Nanobody edits against a Pedobacter glyoxalase-family protein

A lysine, offering both a hydrocarbon stem and a charged tip, lies amid the helices and loops of this site on a Pedobacter glyoxalase/fosfomycin resistance/dioxygenase domain-containing protein. All structures and binding outcomes here are predictions of interface quality, untested by experiment.

Target sequence: MSNVIRYASVYIQNETESISFYTQYLKFTFCENVKLGVDEEWWILRKDERAETGIILIKLSTKALSKSTLILHTHDCILAYCRLREAGATELSTPLYSSLGLSFSFYDPNGNKIMLLEERKYNDLEI

Starting nanobody: DVQLVESGGGLVQAGGSLGLSCAASGTIFSYYTMGWYRQAPGKQREMVATSNSKGITFYADSAKGRFTISRDNAKNTVYLQMNSLKPEDTAVYYCNYDDPDDDDGFVFYWGQGTQVTVSS

This is the structural model for those sequences.
Amino acid sequence: MSNVIRYASVYIQNETESISFYTQYLKFTFCENVKLGVDEEWWILRKDERAETGIILIKLSTKALSKSTLILHTHDCILAYCRLREAGATELSTPLYSSLGLSFSFYDPNGNKIMLLEERKYNDLEI
Amino acid sequence: DVQLVESGGGLVQAGGSLGLSCAASGTIFSYYTMGWYRQAPGKQREMVATSNSKGITFYADSAKGRFTISRDNAKNTVYLQMNSLKPEDTAVYYCNYDDPDDDDGFVFYWGQGTQVTVSS
Repeated sequence: MSNVIRYASVYIQNETESISFYTQYLKFTFCENVKLGVDEEWWILRKDERAETGIILIKLSTKALSKSTLILHTHDCILAYCRLREAGATELSTPLYSSLGLSFSFYDPNGNKIMLLEERKYNDLEI
Repeated sequence: DVQLVESGGGLVQAGGSLGLSCAASGTIFSYYTMGWYRQAPGKQREMVATSNSKGITFYADSAKGRFTISRDNAKNTVYLQMNSLKPEDTAVYYCNYDDPDDDDGFVFYWGQGTQVTVSS
């Protein structure tokens, strides 16, 4: 039996602004709000109700200063870049290759970094 | 392709009510998320309300307590009931749905929009 990543999490300041970002630009869906005592509240987002993974937006009673990076898969990095520009997303980095593949980044309203990665296939490298 | 047609917009006085509908042509699977967005002149499009397949809703702060999203899967239609309208609600209202099986990941299906104008 192996562990798998179930959720990635990021800190947020305002749930309306943050949920609007992740739904509008990244096609996540709000699924559940969970209160963990008086100090911490979660908004759980998944791609749909069938998805086994997702993200948790964490709001703390005190302002969180920590920023995270989320790395998300895309089948077509250049198309995703163009579509996000057409949708009005700003501060998009230039798509660049690395050993992992083609990627670019932008930021959510809380300063968390979102990277979209089109992974490199081994077969593509040999030709 | 699925086509979306918004209707029900118009001119209404402040404090009034308006019901929007969005009819979809084609197949809408029950697991799709449906939503309403709006865009005022010179502003970016903003979320108003969303409804997932289980009826769990999220409302923008500007809409809470005044607007209600609902859906009728048998008619492939999503609704937005808007009450206590304010001049600040003046915008073009768009419905959308999200197909989670779409490989492009960022293609939203949008309608042409319906104009709502709230006079003071």

Numbering runs sequentially along each chain, without an antibody scheme. Initially, the binder's CDR3 surrounds that lysine, target K27, while CDR2 covers target F30 and CDR1 reaches target R50. Each step edits the parent sequence, the best design so far.

P100->S + G105->I is predicted to bind far worse. Binder P100 rests against target D48 and G105 grazes target K27 and K47, but the variant cannot be placed reliably, so neither edit can be singled out.

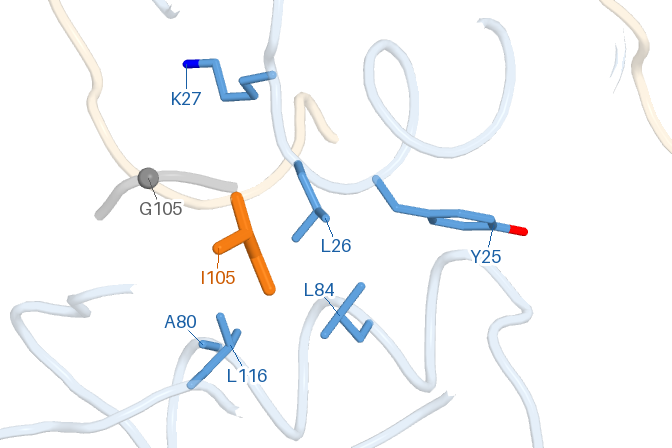
G105->I near target Y25, L26 and K27, with the old residue gray, the new one orange and the target blue. Dashes in these pictures mark polar contacts in a single prediction; some don't hold up in repeat predictions, and the text doesn't count them.

T57->A + G105->I scores above the parent sequence and replaces it. Both new residues only brush the target, but binder D104 gains a backbone hydrogen bond to target K27 and F106 reaches target R83. The benefit may come from a shift in CDR3.

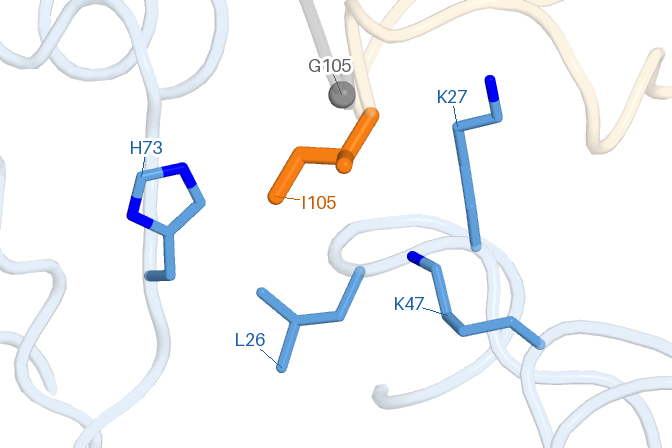
G105->I with target L26, K27, K47 and H73.

Y31->P + F108->W is predicted to boost binding, and both edits carry forward. Proline meets target D48 and E49 as well as R50, while tryptophan adds target T23 to Q24 and K27. Broader coverage at either position may outweigh the lost salt bridge between binder D104 and target R83.

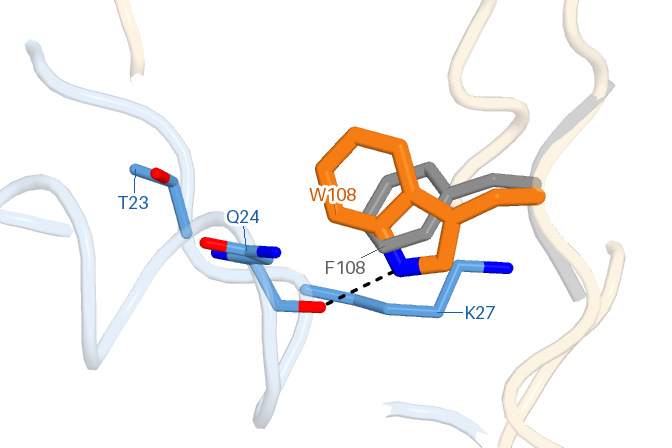
F108->W with target T23, Q24 and K27.

D98->Y + D101->S + I105->V + W108->D gives a better predicted binder, the new parent sequence. The salt bridge to target K27 moves from binder position 98 to 108, while Y98 lies against the lysine and hydrogen-bonds to the target F28 backbone. V105 meets target L79 and A80, its backbone bonding to R83. S101 trades a salt bridge with target R50 for contact with D48. No single edit can take the credit.

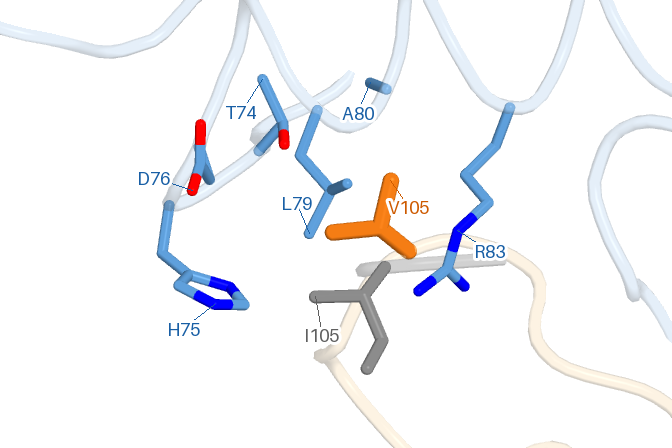
I105->V with target L79, A80 and R83.

K54->S + P100->T + V105->L + V107->N scores about level with the parent sequence, which stays. S54, T100 and N107 form hydrogen bonds to target E49, D48 and R83 respectively. However, L105 loses target A80 and the bond to R83, and binder S53 loses its bond to E49, so gains and losses plausibly cancel.

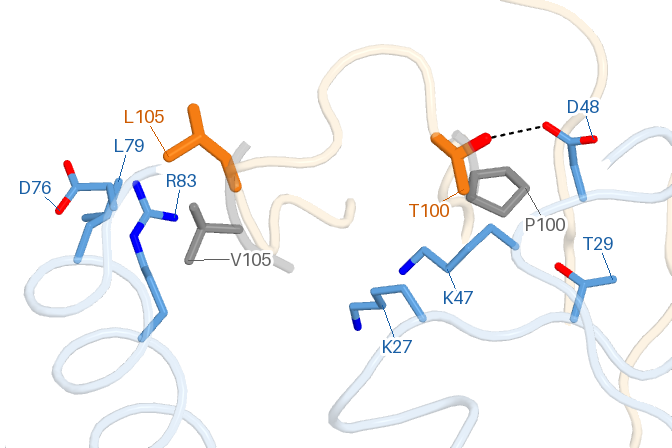
V105->L + P100->T with target K47, D48, L79 and R83.

V105->A + F106->K is predicted to diminish binding sharply. Phenylalanine contacts target L26, K27, A80, L84 and L116, whereas lysine keeps only K27. Alanine retains the backbone bond to target R83 but releases L79 and A80. Losing so much nonpolar contact is the likely cost.

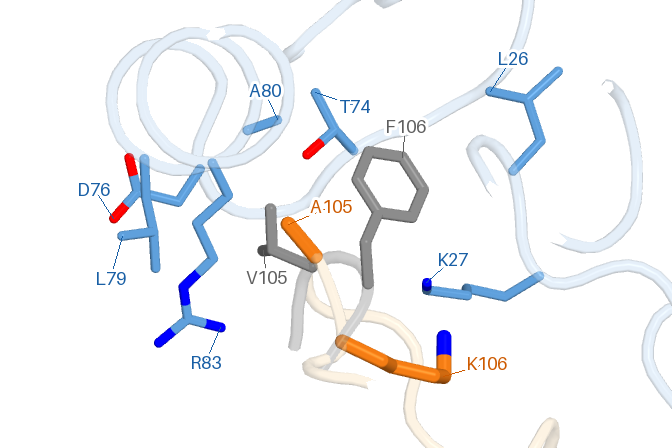
F106->K + V105->A with target L26, K27, L79 and A80.

A57->W + V105->I scores far below the parent sequence. Tryptophan, like alanine, hardly reaches target F30, and isoleucine keeps target L79 but loses A80 and the R83 bond. L105 shows the same losses in a neutral step, so these contacts do not explain the size of the drop.

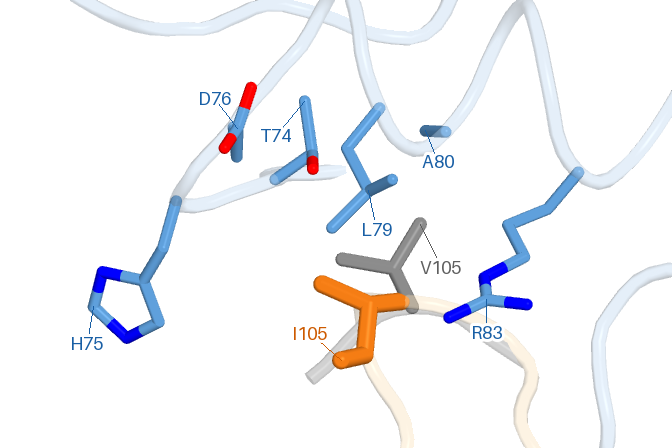
V105->I with target L79, A80 and R83.

P31->Q + P100->L leaves predicted binding about unchanged and is not kept. Glutamine replaces proline's contact along target D48 to R50 with hydrogen bonds to D48 and the E49 backbone. Binder position 100 shifts from target K47 and D48 to T29 and E49, apparently an even exchange overall.

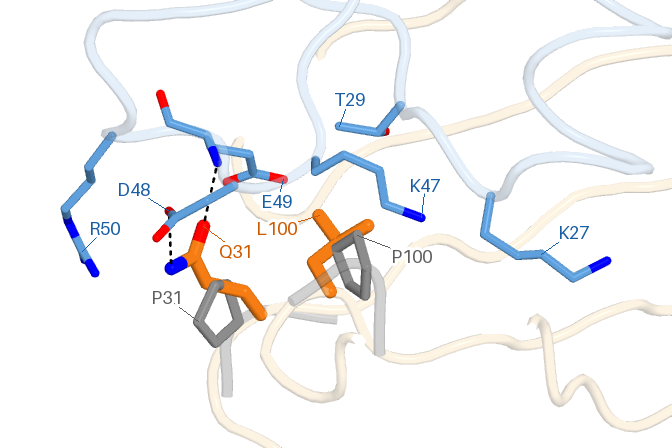
P100->L + P31->Q with target T29, D48, E49 and R50.

Y59->S + P100->S is predicted to bind better and becomes the parent sequence. Binder position 59 only skims target T16 either way, while S100 replaces proline's contact with target K47 and D48 by a hydrogen bond to D48. That bond may help, though the same edit is part of the first step's large loss, so context seems to matter.

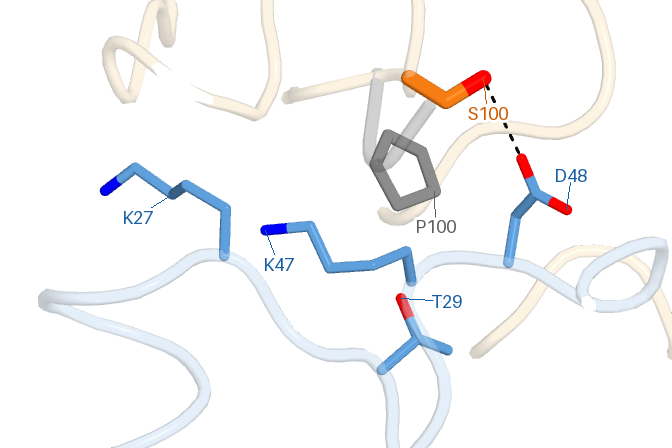
P100->S with target K47 and D48.

F58->W + V105->D yields a poorer predicted binder. Tryptophan keeps target E15, T16, I19 and F30 but loses W43. Aspartate gives up valine's hold on target H75, D76, L79 and R83, perhaps because an acid is unwelcome beside D76. Either edit could be responsible.

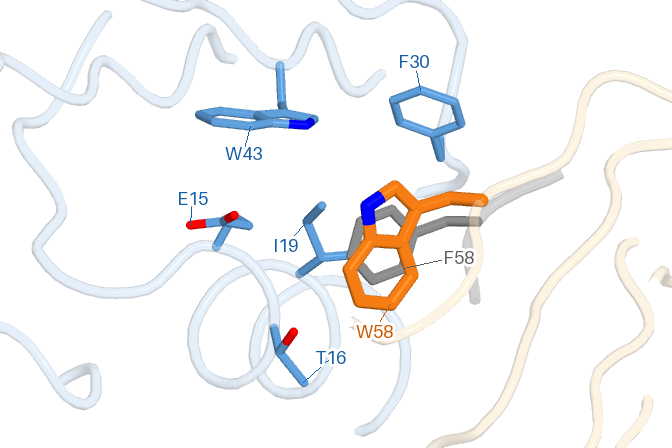
F58->W with target I19, F30 and W43.

P31->Y + S100->T + S101->D + V107->N scores below the parent sequence. Tyrosine swaps target D48 for E49, threonine keeps the D48 bond and adds target K47, and N107 remains peripheral. D101 restores the salt bridge to target R50 but sits close to D48, where repulsion may offset the gains.

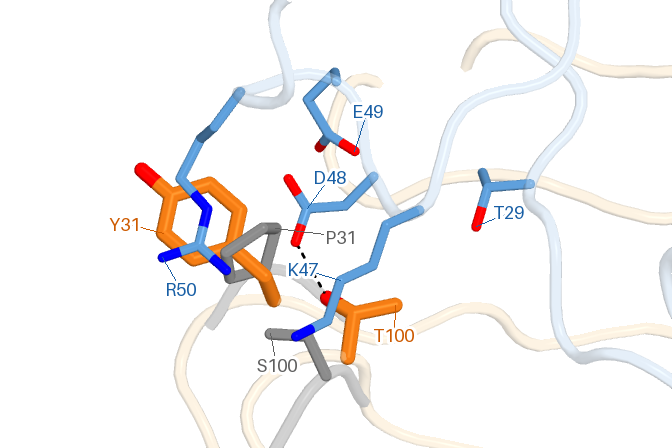
S100->T + P31->Y with target K47, D48, E49 and R50.

Y98->I + V107->P is predicted to diminish binding. Isoleucine still touches target K27 but has no hydroxyl for the F28 backbone. Proline, like valine, makes little contact, yet neighboring binder F106 loses target L26 and K27, suggesting a disturbed loop.

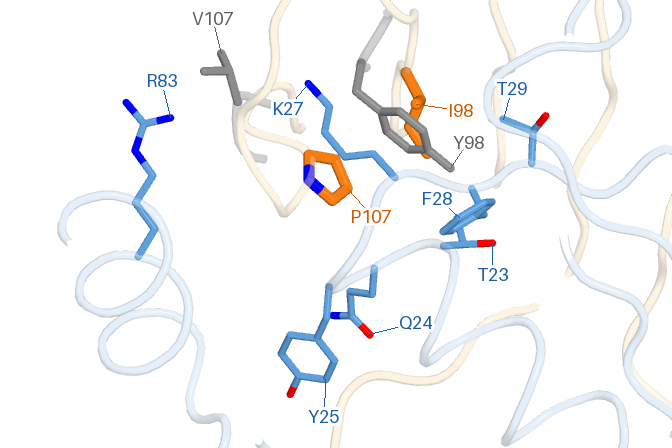
Y98->I + V107->P with target K27, F28 and R83.

F58->Q + V105->N is a far poorer predicted binder, with no dependable modelled placement. Polar amides replace the ring against target I19, F30 and W43 and the valine against target L79, probably weakening two hydrophobic contact areas at once.

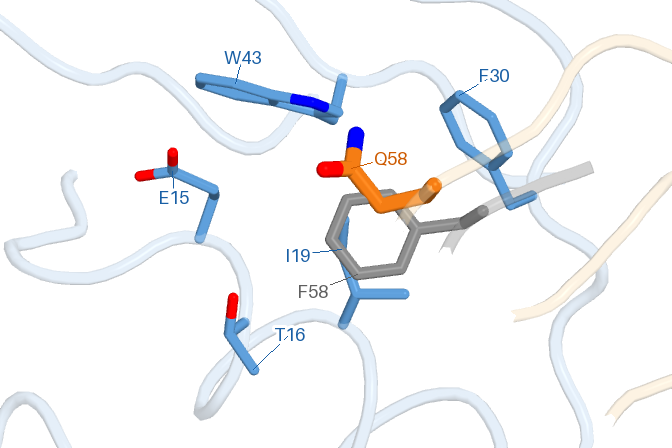
F58->Q with target I19, F30 and W43.

D103->L + D104->Q scores about the same as the parent sequence, which is retained. Binder D103's contact with target K47 and D104's hydrogen bonds to target T74 and H75 give way to glancing contact with H75. Those bonds appear to add little, perhaps because water competes for them.

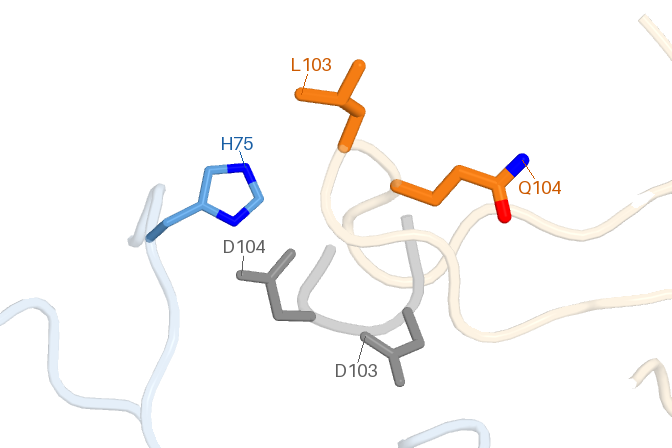
D104->Q + D103->L near target H75, with the old binder laid onto the new pose.

F58->L + F106->L is predicted to bind much worse, and no reliable complex emerges. Leucine preserves hydrophobicity, so the target patches around F30 and L84 may need a ring's size and flat face. The step cannot show whether one or both do.

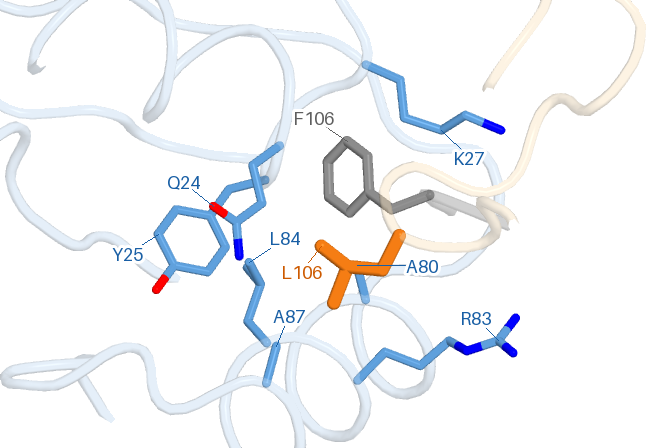
F106->L with target K27, A80, R83 and L84.

S30->V + Y98->N scores below the parent sequence. Binder position 30 stays at the fringe of target R50. The shorter asparagine loses close contact with target K27 and the F28 backbone bond, a plausible cause, although binder D61 also loses its bonds to target T16.

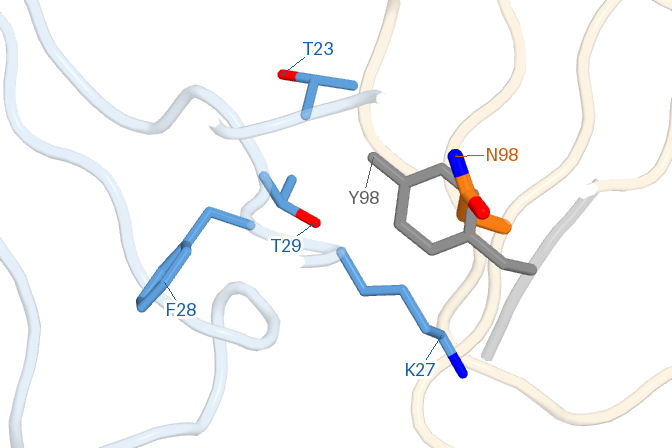
Y98->N with target T23, K27 and F28.

I56->L + F58->V is predicted to diminish binding greatly, leaving the pose uncertain. In the parent sequence both residues lean on target F30, with I56 also covering target C31. Valine is probably too short to span F58's patch, though the reshaped position 56 may contribute.

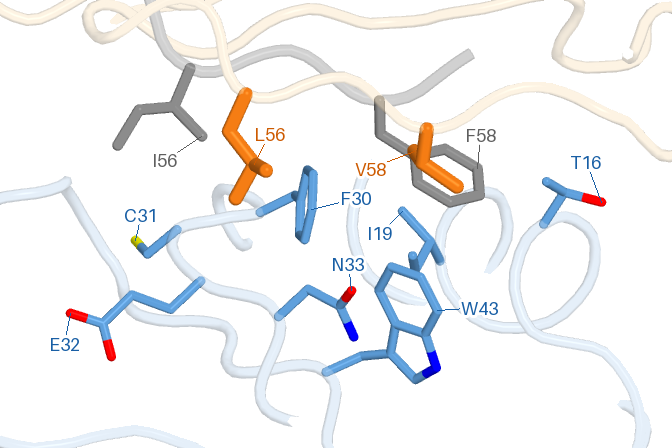
F58->V + I56->L with target I19, F30, C31 and W43.

T33->D + Y98->F scores far below the parent sequence. Aspartate keeps the hydrogen bond to target T29 but brings negative charge near target E49. Phenylalanine touches target T23, K27 and F28 without tyrosine's hydrogen bond, and binder S100 loses its bond to target D48. Repulsion and lost bonds may both count.

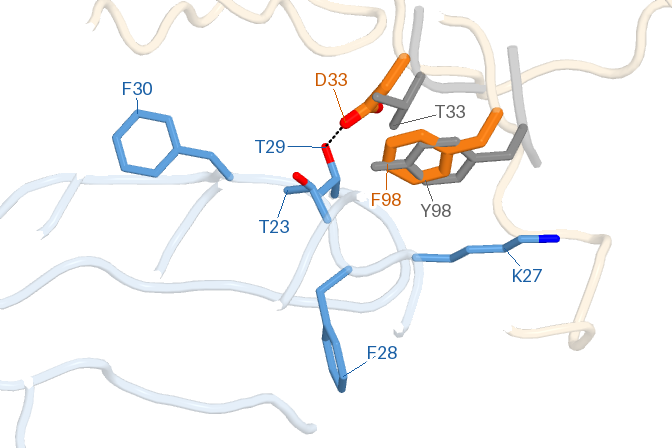
Y98->F + T33->D with target K27, F28 and T29.

The best design overall comes from the ninth step and carries Y31->P + T57->A + Y59->S + D98->Y + P100->S + D101->S + G105->V + F108->D. It is a far better predicted binder than the start, with a confidently modelled interface.

Final nanobody: DVQLVESGGGLVQAGGSLGLSCAASGTIFSPYTMGWYRQAPGKQREMVATSNSKGIAFSADSAKGRFTISRDNAKNTVYLQMNSLKPEDTAVYYCNYYDSSDDDVFVDYWGQGTQVTVSS

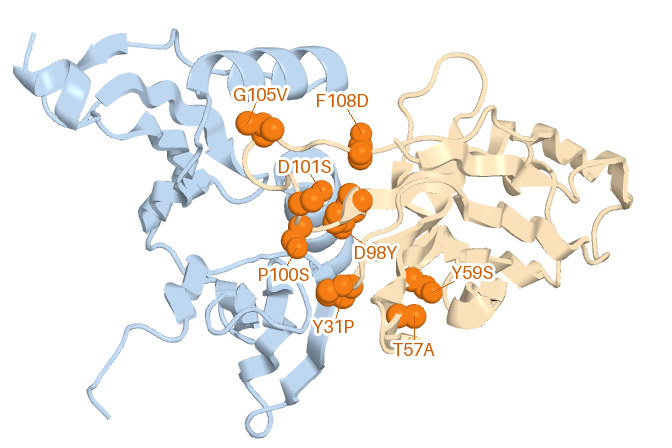
The final complex, with the target pale blue, the binder pale orange and side chains that differ from the start as orange spheres.

The predictions favor phenylalanine at binder positions 58 and 106, one against target I19, F30 and W43, the other against target L26, A80, L84 and L116. At target K27, they favor a salt bridge from binder D108 and a tyrosine at 98 that also bonds to the target F28 backbone. A compact valine at binder 105 suits target L79, and small hydroxyl residues at binder 33 and 100 suit target T29 and D48. Binder positions 103 and 104 appear tolerant.

Because every step combines edits, these preferences are inferences. The predictions argue against replacing either phenylalanine, removing the hydroxyl of Y98, making position 105 polar, or placing acids at binder 33 or 101 beside the target's acidic D48 and E49.